Designing a minibinder against dihydroneopterin aldolase

A tryptophan, with its broad indole ring, stood out among the glutamates of a short helix in the target, bacterial dihydroneopterin aldolase, an enzyme of folate biosynthesis.

The target sequence was: MDILFLRDFRLEMIIGLYEWERKAPQPVILDLEIGLYDHKAGHTDNVVDTIDYAKVAARIQESIATKEFQLVEALGEHIAEIVRGEFGAPWVRIAVRKQAILRNVKELGIIIERGSRI

The starting design, a helical minibinder of 91 residues, was: SDYSKYDTSEELFIALKKDMIDMMKEVMSMNILVDTEVFEQHLERYFNYISKKYPKGKLSEKKAKKFIKKVIKELKKYNKKLEKELKKLAQ

The two are predicted to dock like this:
């Protein structure tokens, strides 16, 4: 399975378990790995034969613009539903990272994998 | 501090931000779970975010008084909610 990826995809959004965390947008960093059904785009050099990563990025940013999340788990699930449900990807792996509020912990995050890797 | 001495909304907001951050860092220093530097960064983001929603430039005496009252009211609400959240963490 060929994997299309976005690394270090930066978002500004409202997320956090505590109300004071949700008073302003904060940076969230995504890594996306998106499985492709075939190798056709590598032969045709045509975006219609792949998943358009620019549209994926735009759709993710649009979707979070009106939402608040408490948990990185919920954000990860939301993104997986977009990539698999709206873009038809057979498989996705998503890493979500944000600054942790705990002493001695730099980052908080979740790594999820959804669908079938063929 | 005496906030009535500032001529512009930008200057006033900078002074309010500094005073509120200093006060809340002192309160937060008693919390063993929360990183005070990270908390300060969240406060910076909050104050910068709300500052973009206020008009910039010179304030008349009347508009300055209204602006000060509005900002102090918002900060008092934020502080009360913050103290409530910090008590939950400090258990």
């Amino acid at each position: 399975m060929d994997i299309l990826f976005l690394r270090d995809f930066r978002l500004e959004m409202i997320i956090g378990l505590y109300e004071w965390e949700r008073k302003a947008p904060q940076p969230v960093i995504l890594d996306l790995e998106i499985g492709l059904y075939d190798h056709k785009a590598g032969h045709t050099d045509n975006v219609v034969d792949t998943i358009d990563y620019a549209k994926v990025a735009a759709r993710i940013q649009e979707s979070i613009a009106t939402k608040e999340f408490q948990l990185v788990e919920a954000l990860g699930e939301h993104i997986a539903e977009i990539v698999r449900g709206e873009f038809g990807a057979p498989w996705v792996r998503i890493a979500v990272r944000k600054q942790a509020i705990l002493r001695n912990v730099k980052e908080l995050g979740i790594i999820i994998e959804r669908g079938s890797r063929i | 501090s005496d906030y009535s001495k500032y001529d512009t909304s930008e200057e006033l907001f900078i002074a309010l931000k500094k005073d509120m951050i200093d006060m809340m860092k002192e309160v937060m220093s008693m919390n063993i779970l929360v990183d005070t530097e990270v908390f300060e960064q969240h406060l910076e983001r909050y104050f910068n975010y709300i500052s973009k929603k206020y008009p910039k430039g010179k304030l008349s005496e009347k508009k300055a008084k209204k602006f000060i009252k509005k900002v102090i009211k918002e900060l008092k609400k934020y502080n009360k909610k913050l103290e409530k959240e910090l008590k939950k963490l400090a258990q």

Nothing was measured in a laboratory: structures and outcomes alike were computed. Each step made a pair of swaps in the best design so far, called the reference. The first reference was the starting design, which could not be placed on the target with confidence.

1. Swapping in D35V/Y49I was predicted to weaken binding. D35V replaced a carboxylate in a binder loop with a branched hydrocarbon, and Y49I removed an aromatic ring from helix 2. Neither design had a reliable pose, so contacts could not explain the loss.

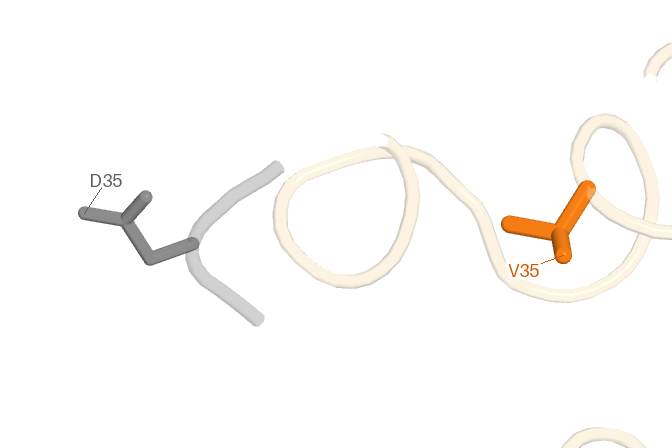
D35V, with the old binder laid onto the new pose, the old side chain gray and the new one orange; target residues, otherwise blue, were too distant to draw. Throughout, dashed lines are the polar contacts of just the one model drawn; the text follows the consensus of the predictions, so the two can differ.

2. With Y46H/E85K, the predicted affinity fell. A tyrosine in helix 2 became a smaller, more polar histidine, and a negative charge in helix 3 became positive. The binder's placement remained uncertain, and the effects of the two swaps could not be separated.

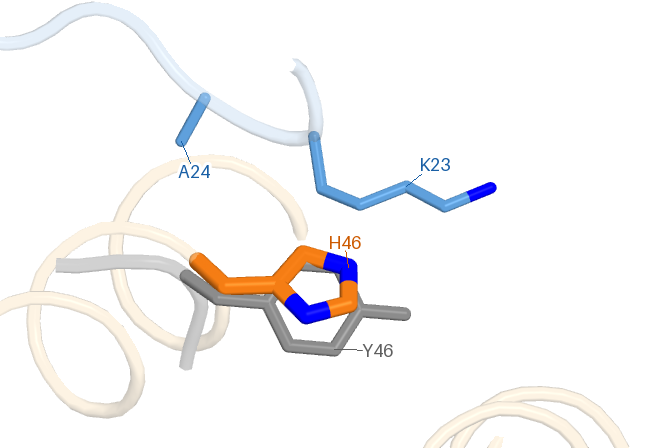
Y46H beside target K23 and A24.

3. Against the target, the V34L/H42E variant was predicted to perform worse than the reference. V34L lengthened a hydrophobic loop residue, while H42E exchanged an imidazole on helix 2 for a carboxylate. No dependable pose emerged to show why this hurt.

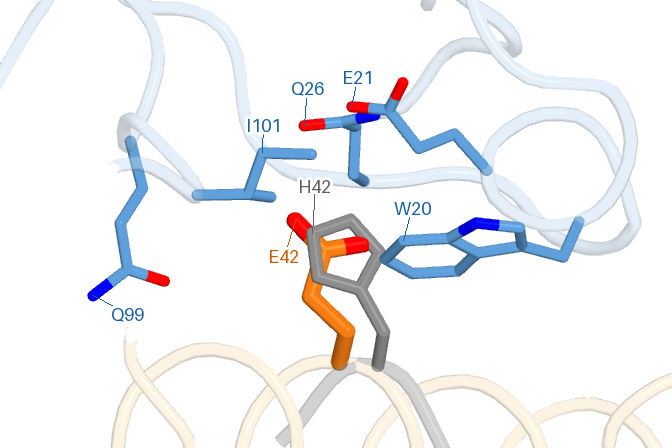
H42E with target W20, E21, Q26, Q99 and I101.

4. Swapping in D35F/E85H left predicted binding about the same. Both swaps traded an acid for a ring, but neither F35 in the loop nor H85 in helix 3 held a consistent contact with the target. A large hydrophobic group helps mainly when it is buried against a partner, which may be why the phenylalanine brought no evident gain.

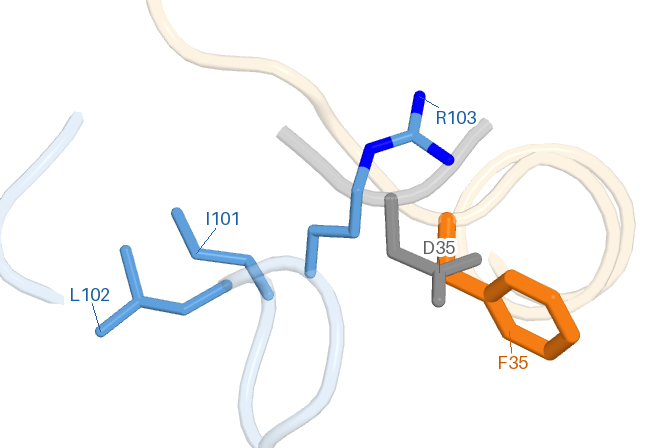
D35F near target I101, L102 and R103.

5. With F39Y/R45H, the computed affinity dropped. Both swaps lay in helix 2, one adding a hydroxyl to a phenyl ring and the other replacing a long cation with a shorter, mostly neutral ring. The complex was too uncertain to assign a cause.

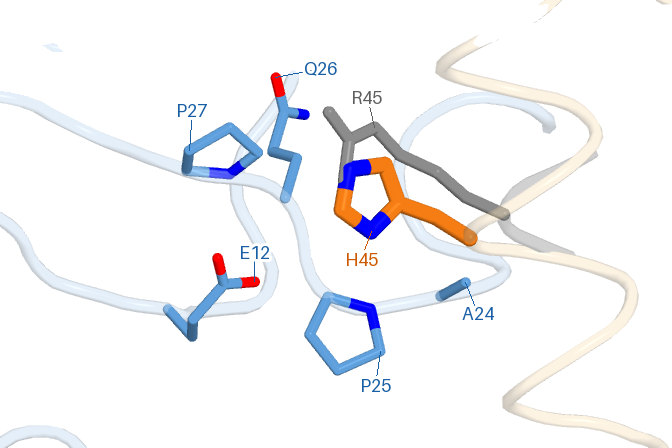
R45H with target E12, A24, P25, Q26 and P27.

6. The I32V/L33F variant was predicted to perform on par with the reference. In the binder loop, V32 formed a hydrogen bond from its backbone to target R103, while F33 lay against target L102 and paired its backbone with that of R103. These plausible contacts brought no clear advantage, and the starting design remained the reference.

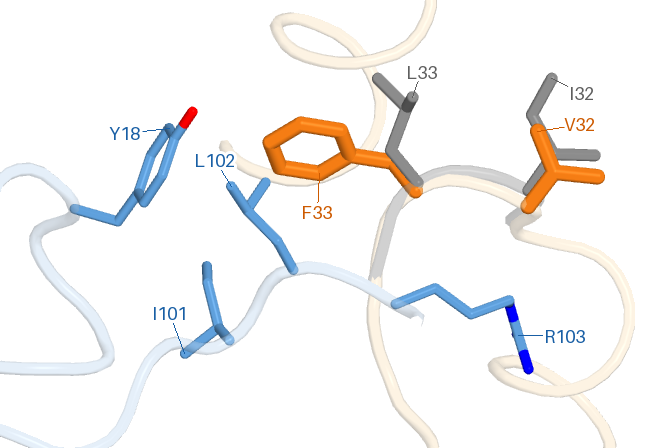
L33F and I32V with target Y18, I101, L102 and R103.

7. Swapping in Y46H/G57L gave a far stronger predicted binder. Where the pose had been uncertain, H46 on helix 2 now rested against target K23, while L57 in helix 3 made no lasting target contact. The histidine could not simply be credited, because the same swap had been part of a losing pair in step 2. Leucine favors helices much more than glycine does, so G57L may have steadied the fold, or E85K may earlier have masked a benefit of Y46H. Both swaps were carried forward in the new reference.

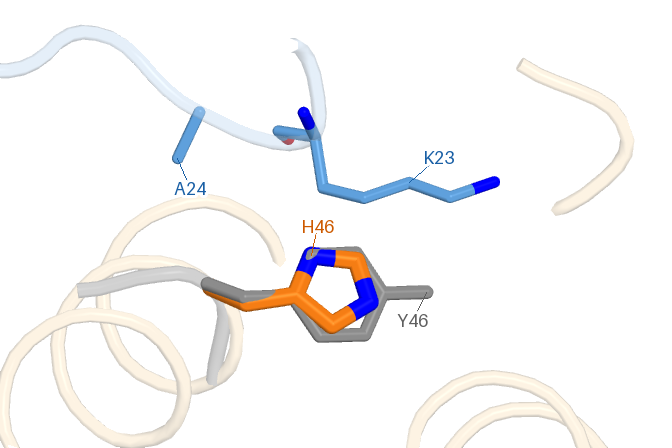
Y46H next to target K23 and A24.

8. With N31G/S60Q, the predicted affinity rose. Neither loop position 31 nor position 60 in helix 3 engaged the target steadily, before or after. Elsewhere, binder H42 left target Q26, settled against target E21 and formed hydrogen bonds to the backbone of W20 and E21. Binder M30 lost its contact with target W20, and binder Q41 its hydrogen bond to target Q99. The benefit was presumably indirect: glycine permits turns that other residues resist, and glutamine suits a helix better than serine does. This variant became the reference.

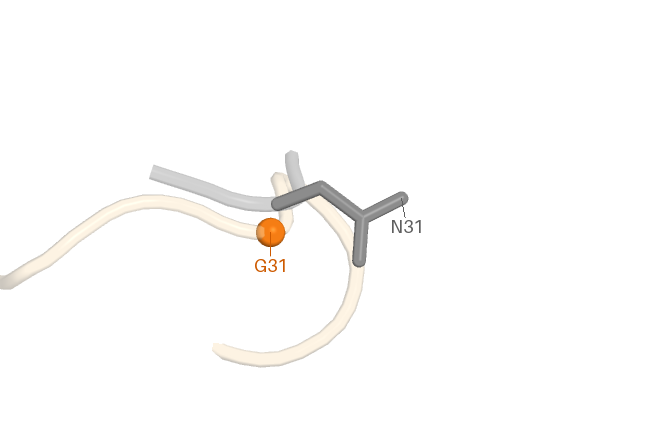
N31G, with no target residue near enough to draw.

9. Against the target, the V38S/R45F variant was predicted to perform far worse than the reference. On helix 2, V38 had touched target Q99 and I101, whereas S38 hydrogen-bonded to Q99 and gave up I101. Binder R45 had leaned on target P27, and F45 spread across E12, P25, Q26 and P27. Although new contacts appeared elsewhere, binder V34 also lost target I101, and binder H42 lost target E21. The ring's wider footprint apparently could not make up for the missing valine, the missing arginine, or both.

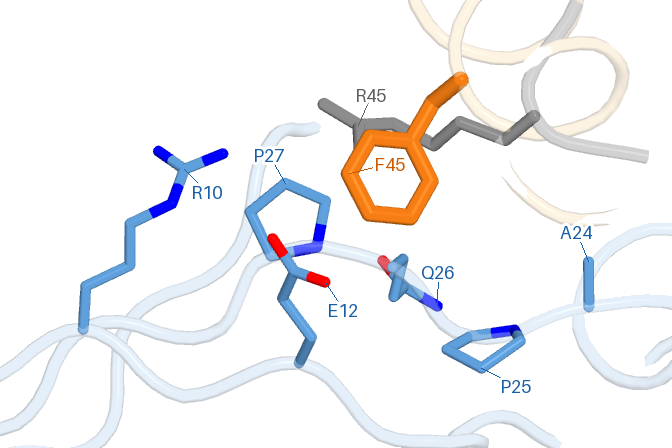
R45F with target R10, E12 and A24 through P27.

10. Swapping in M23E/Y49F left a much weaker binder in the prediction. M23 on helix 1 had lain against target W20 and K23. The glutamate kept W20 and bonded to the backbone of target E19 and W20, but it lost K23 and brought its negative charge close to that of E19. Binder F49 retained target A24 and P25 but lacked the tyrosine's contact with I14, and binder E26 lost its hold on target Y18 and E19. Charge repulsion and competition with E26 were plausible causes, although the missing tyrosine hydroxyl may also have mattered.

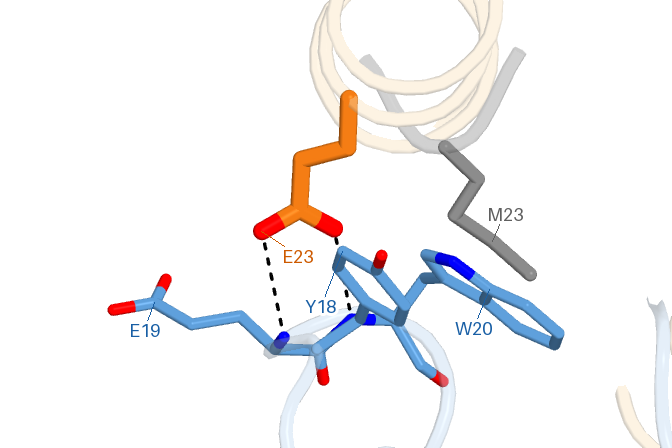
M23E with target Y18, E19 and W20, the old binder laid onto the new pose.

11. With E26L/R45M, the modelled affinity fell sharply. E26 on helix 1 had fitted against target Y18, E19 and W20 and hydrogen-bonded to the backbone of the latter two. A carboxylate suits such a spot, since backbone NH groups at the start of a helix lack partners within it. Leucine could not accept those bonds and touched only W20. Binder M45 contacted target P25, Q26 and P27 but carried no charge, and binder H42 lost its bonds to the target backbone. Either swap could have contributed.

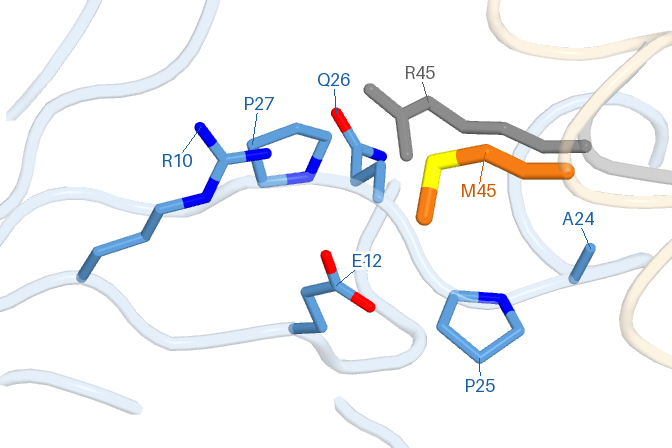
R45M beside target R10, E12 and A24 through P27.

12. The E26D/H46N variant was expected to bind about as well as the reference. Binder D26 preserved the hydrogen bonds to the backbone of target E19 and W20, and binder N46, like the histidine, bonded to the backbone of target K23. Packing against E19 and K23 was lost, while binder M30 gained target W20 and I101, and binder I32 also reached I101. Smaller side chains thus seemed acceptable when the hydrogen bonds survived. The reference was kept.

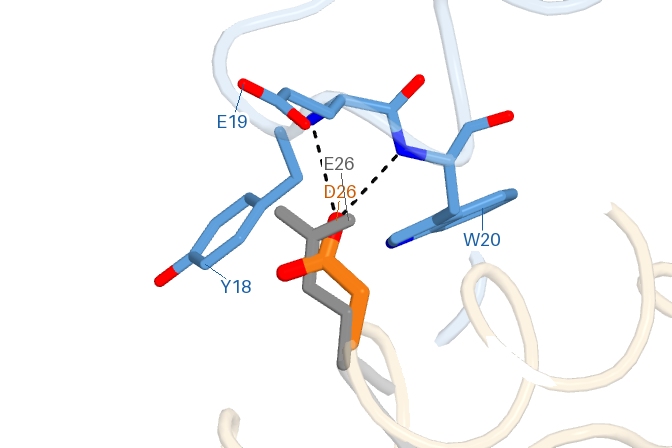
E26D with target Y18, E19 and W20.

13. Swapping in D35N/Q41E gave a roughly equal predicted binder, which was not adopted. Loop residue 35 bonded to target I101 from backbone to backbone, an interaction that aspartate and asparagine supported alike. Residue 41 on helix 2 only grazed target Q99 in either form, and binder I32 gained contact with target I101. The charge changes were probably tolerated because neither side chain did much at the interface.

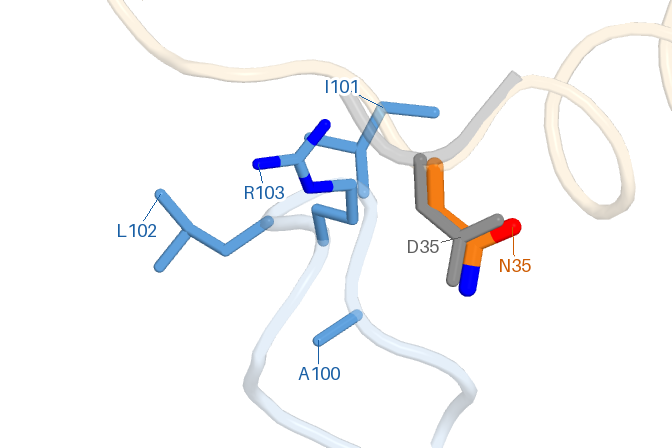
D35N with target A100, I101, L102 and R103.

14. With E26L/R45N, the predicted affinity dropped steeply. As in step 11, binder L26 kept only target W20 and forfeited the backbone hydrogen bonds. Binder N45 bonded to the backbone of target P25 but no longer reached P27. Binder H46 and Y49 also lost packing against target K23 and A24, respectively. The result again suggested a need for an acceptor at binder position 26, but the simultaneous loss of R45 left that unproven.

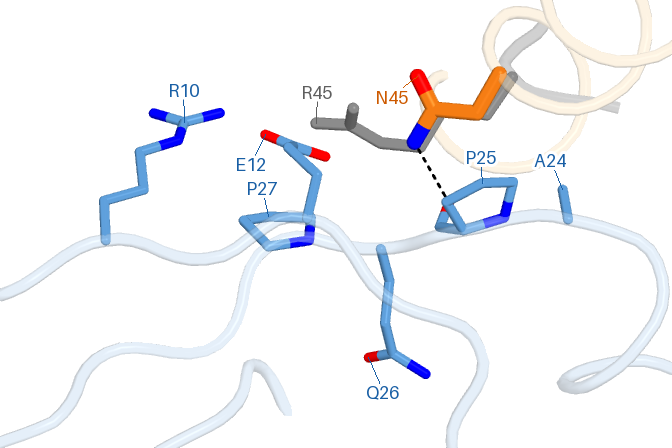
R45N with target R10, E12 and A24 through P27.

15. Against the target, the L33E/R45M variant was computed to fare far worse than the reference. Loop residue E33 kept the leucine's backbone bond and packing with target R103 and added a salt bridge to it. Binder M45 touched target Q26 instead of P27, and binder Y49 lost target I14. A new salt bridge therefore did not ensure a gain. Because binder E26 was unchanged here, the loss of R45 became a stronger suspect.

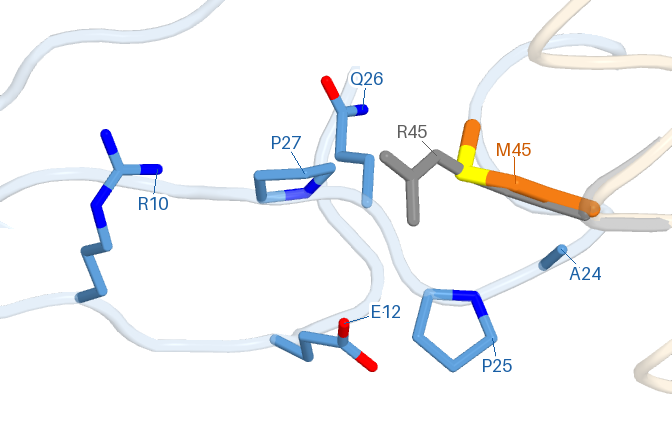
R45M near target R10, E12 and A24 through P27.

16. Swapping in I32Y/R45L was predicted to weaken binding greatly. Loop residue Y32 met target L102 as the isoleucine had, and binder L45 covered target Q26 as well as P27. Binder H42, however, shifted onto target Q26 and lost its bonds to the backbone of W20 and E21, reversing the rearrangement of step 8. Hydrophobic contact with P27 was apparently not enough to preserve the interface, though the bulkier Y32 may have shared the blame.

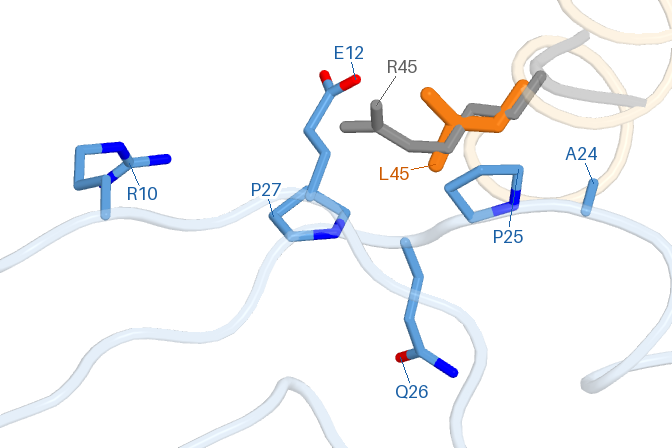
R45L with target R10, E12 and A24 through P27.

17. With D35E/R45V, the predicted affinity fell. Binder E35 kept the backbone bond to target I101, while V45 touched target A24 and P25 instead of P27. Binder Y49 lost A24, and binder N79 gained target R103. Every variant lacking R45 had lost ground, whether its replacement was aromatic, aliphatic or polar. Arginine's reach and positive charge may have suited a surface that included target E12, but no salt bridge was seen there, and the contacts alone did not explain the preference.

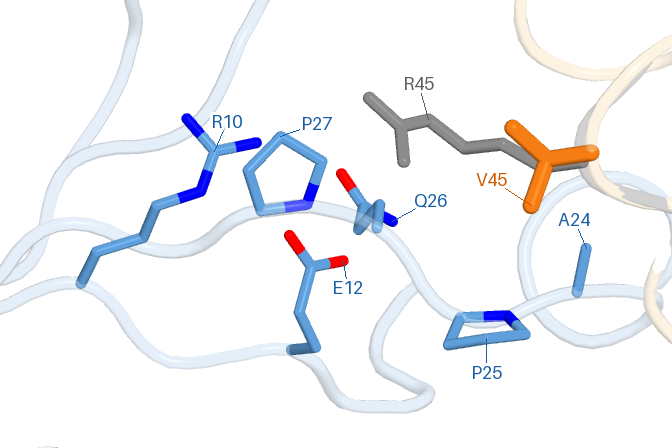
R45V with target R10, E12 and A24 through P27.

The best design overall was that of step 8, which carried N31G/Y46H/G57L/S60Q. It had a confidently modelled interface and was predicted to bind far better than the start.

Its sequence was: SDYSKYDTSEELFIALKKDMIDMMKEVMSMGILVDTEVFEQHLERHFNYISKKYPKLKLQEKKAKKFIKKVIKELKKYNKKLEKELKKLAQ

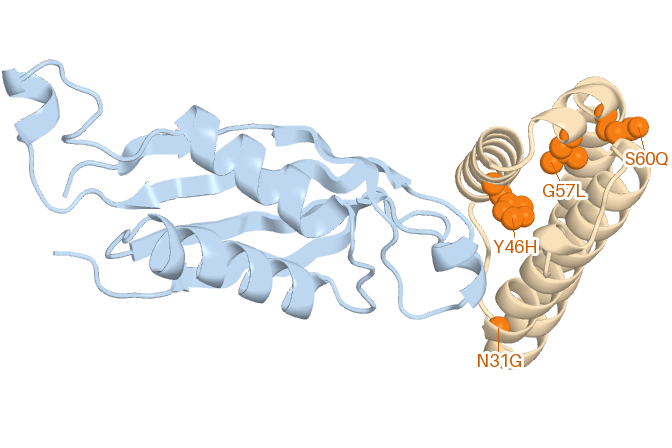
The whole final complex, with the target pale blue, the binder pale orange and side chains that differ from the start as orange spheres.

The predictions favored a binder that surrounded target W20 with hydrophobic side chains, here M23, V27 and F39, and offered polar partners to the neighboring target backbone. Binder position 26 did this with glutamate or aspartate, position 42 with histidine, and position 46 with histidine or asparagine. On helix 2, the predictions favored arginine at 45, against target P27, and tyrosine at 49, over target I14, A24 and P25.

Along the target loop from I101 to R103, the favored design paired its backbone through residues 33 and 35, packed with the branched I32, V34 and V38, and formed a salt bridge from E83 to target R103. Binder G31, L57 and Q60 accompanied the gains without steady target contacts. Since all swaps came in pairs, these preferences remained inferences. The changes to avoid, as predicted, were replacing binder R45, putting leucine at 26, placing an acid at 23 beside target E19, and reducing V38 to serine.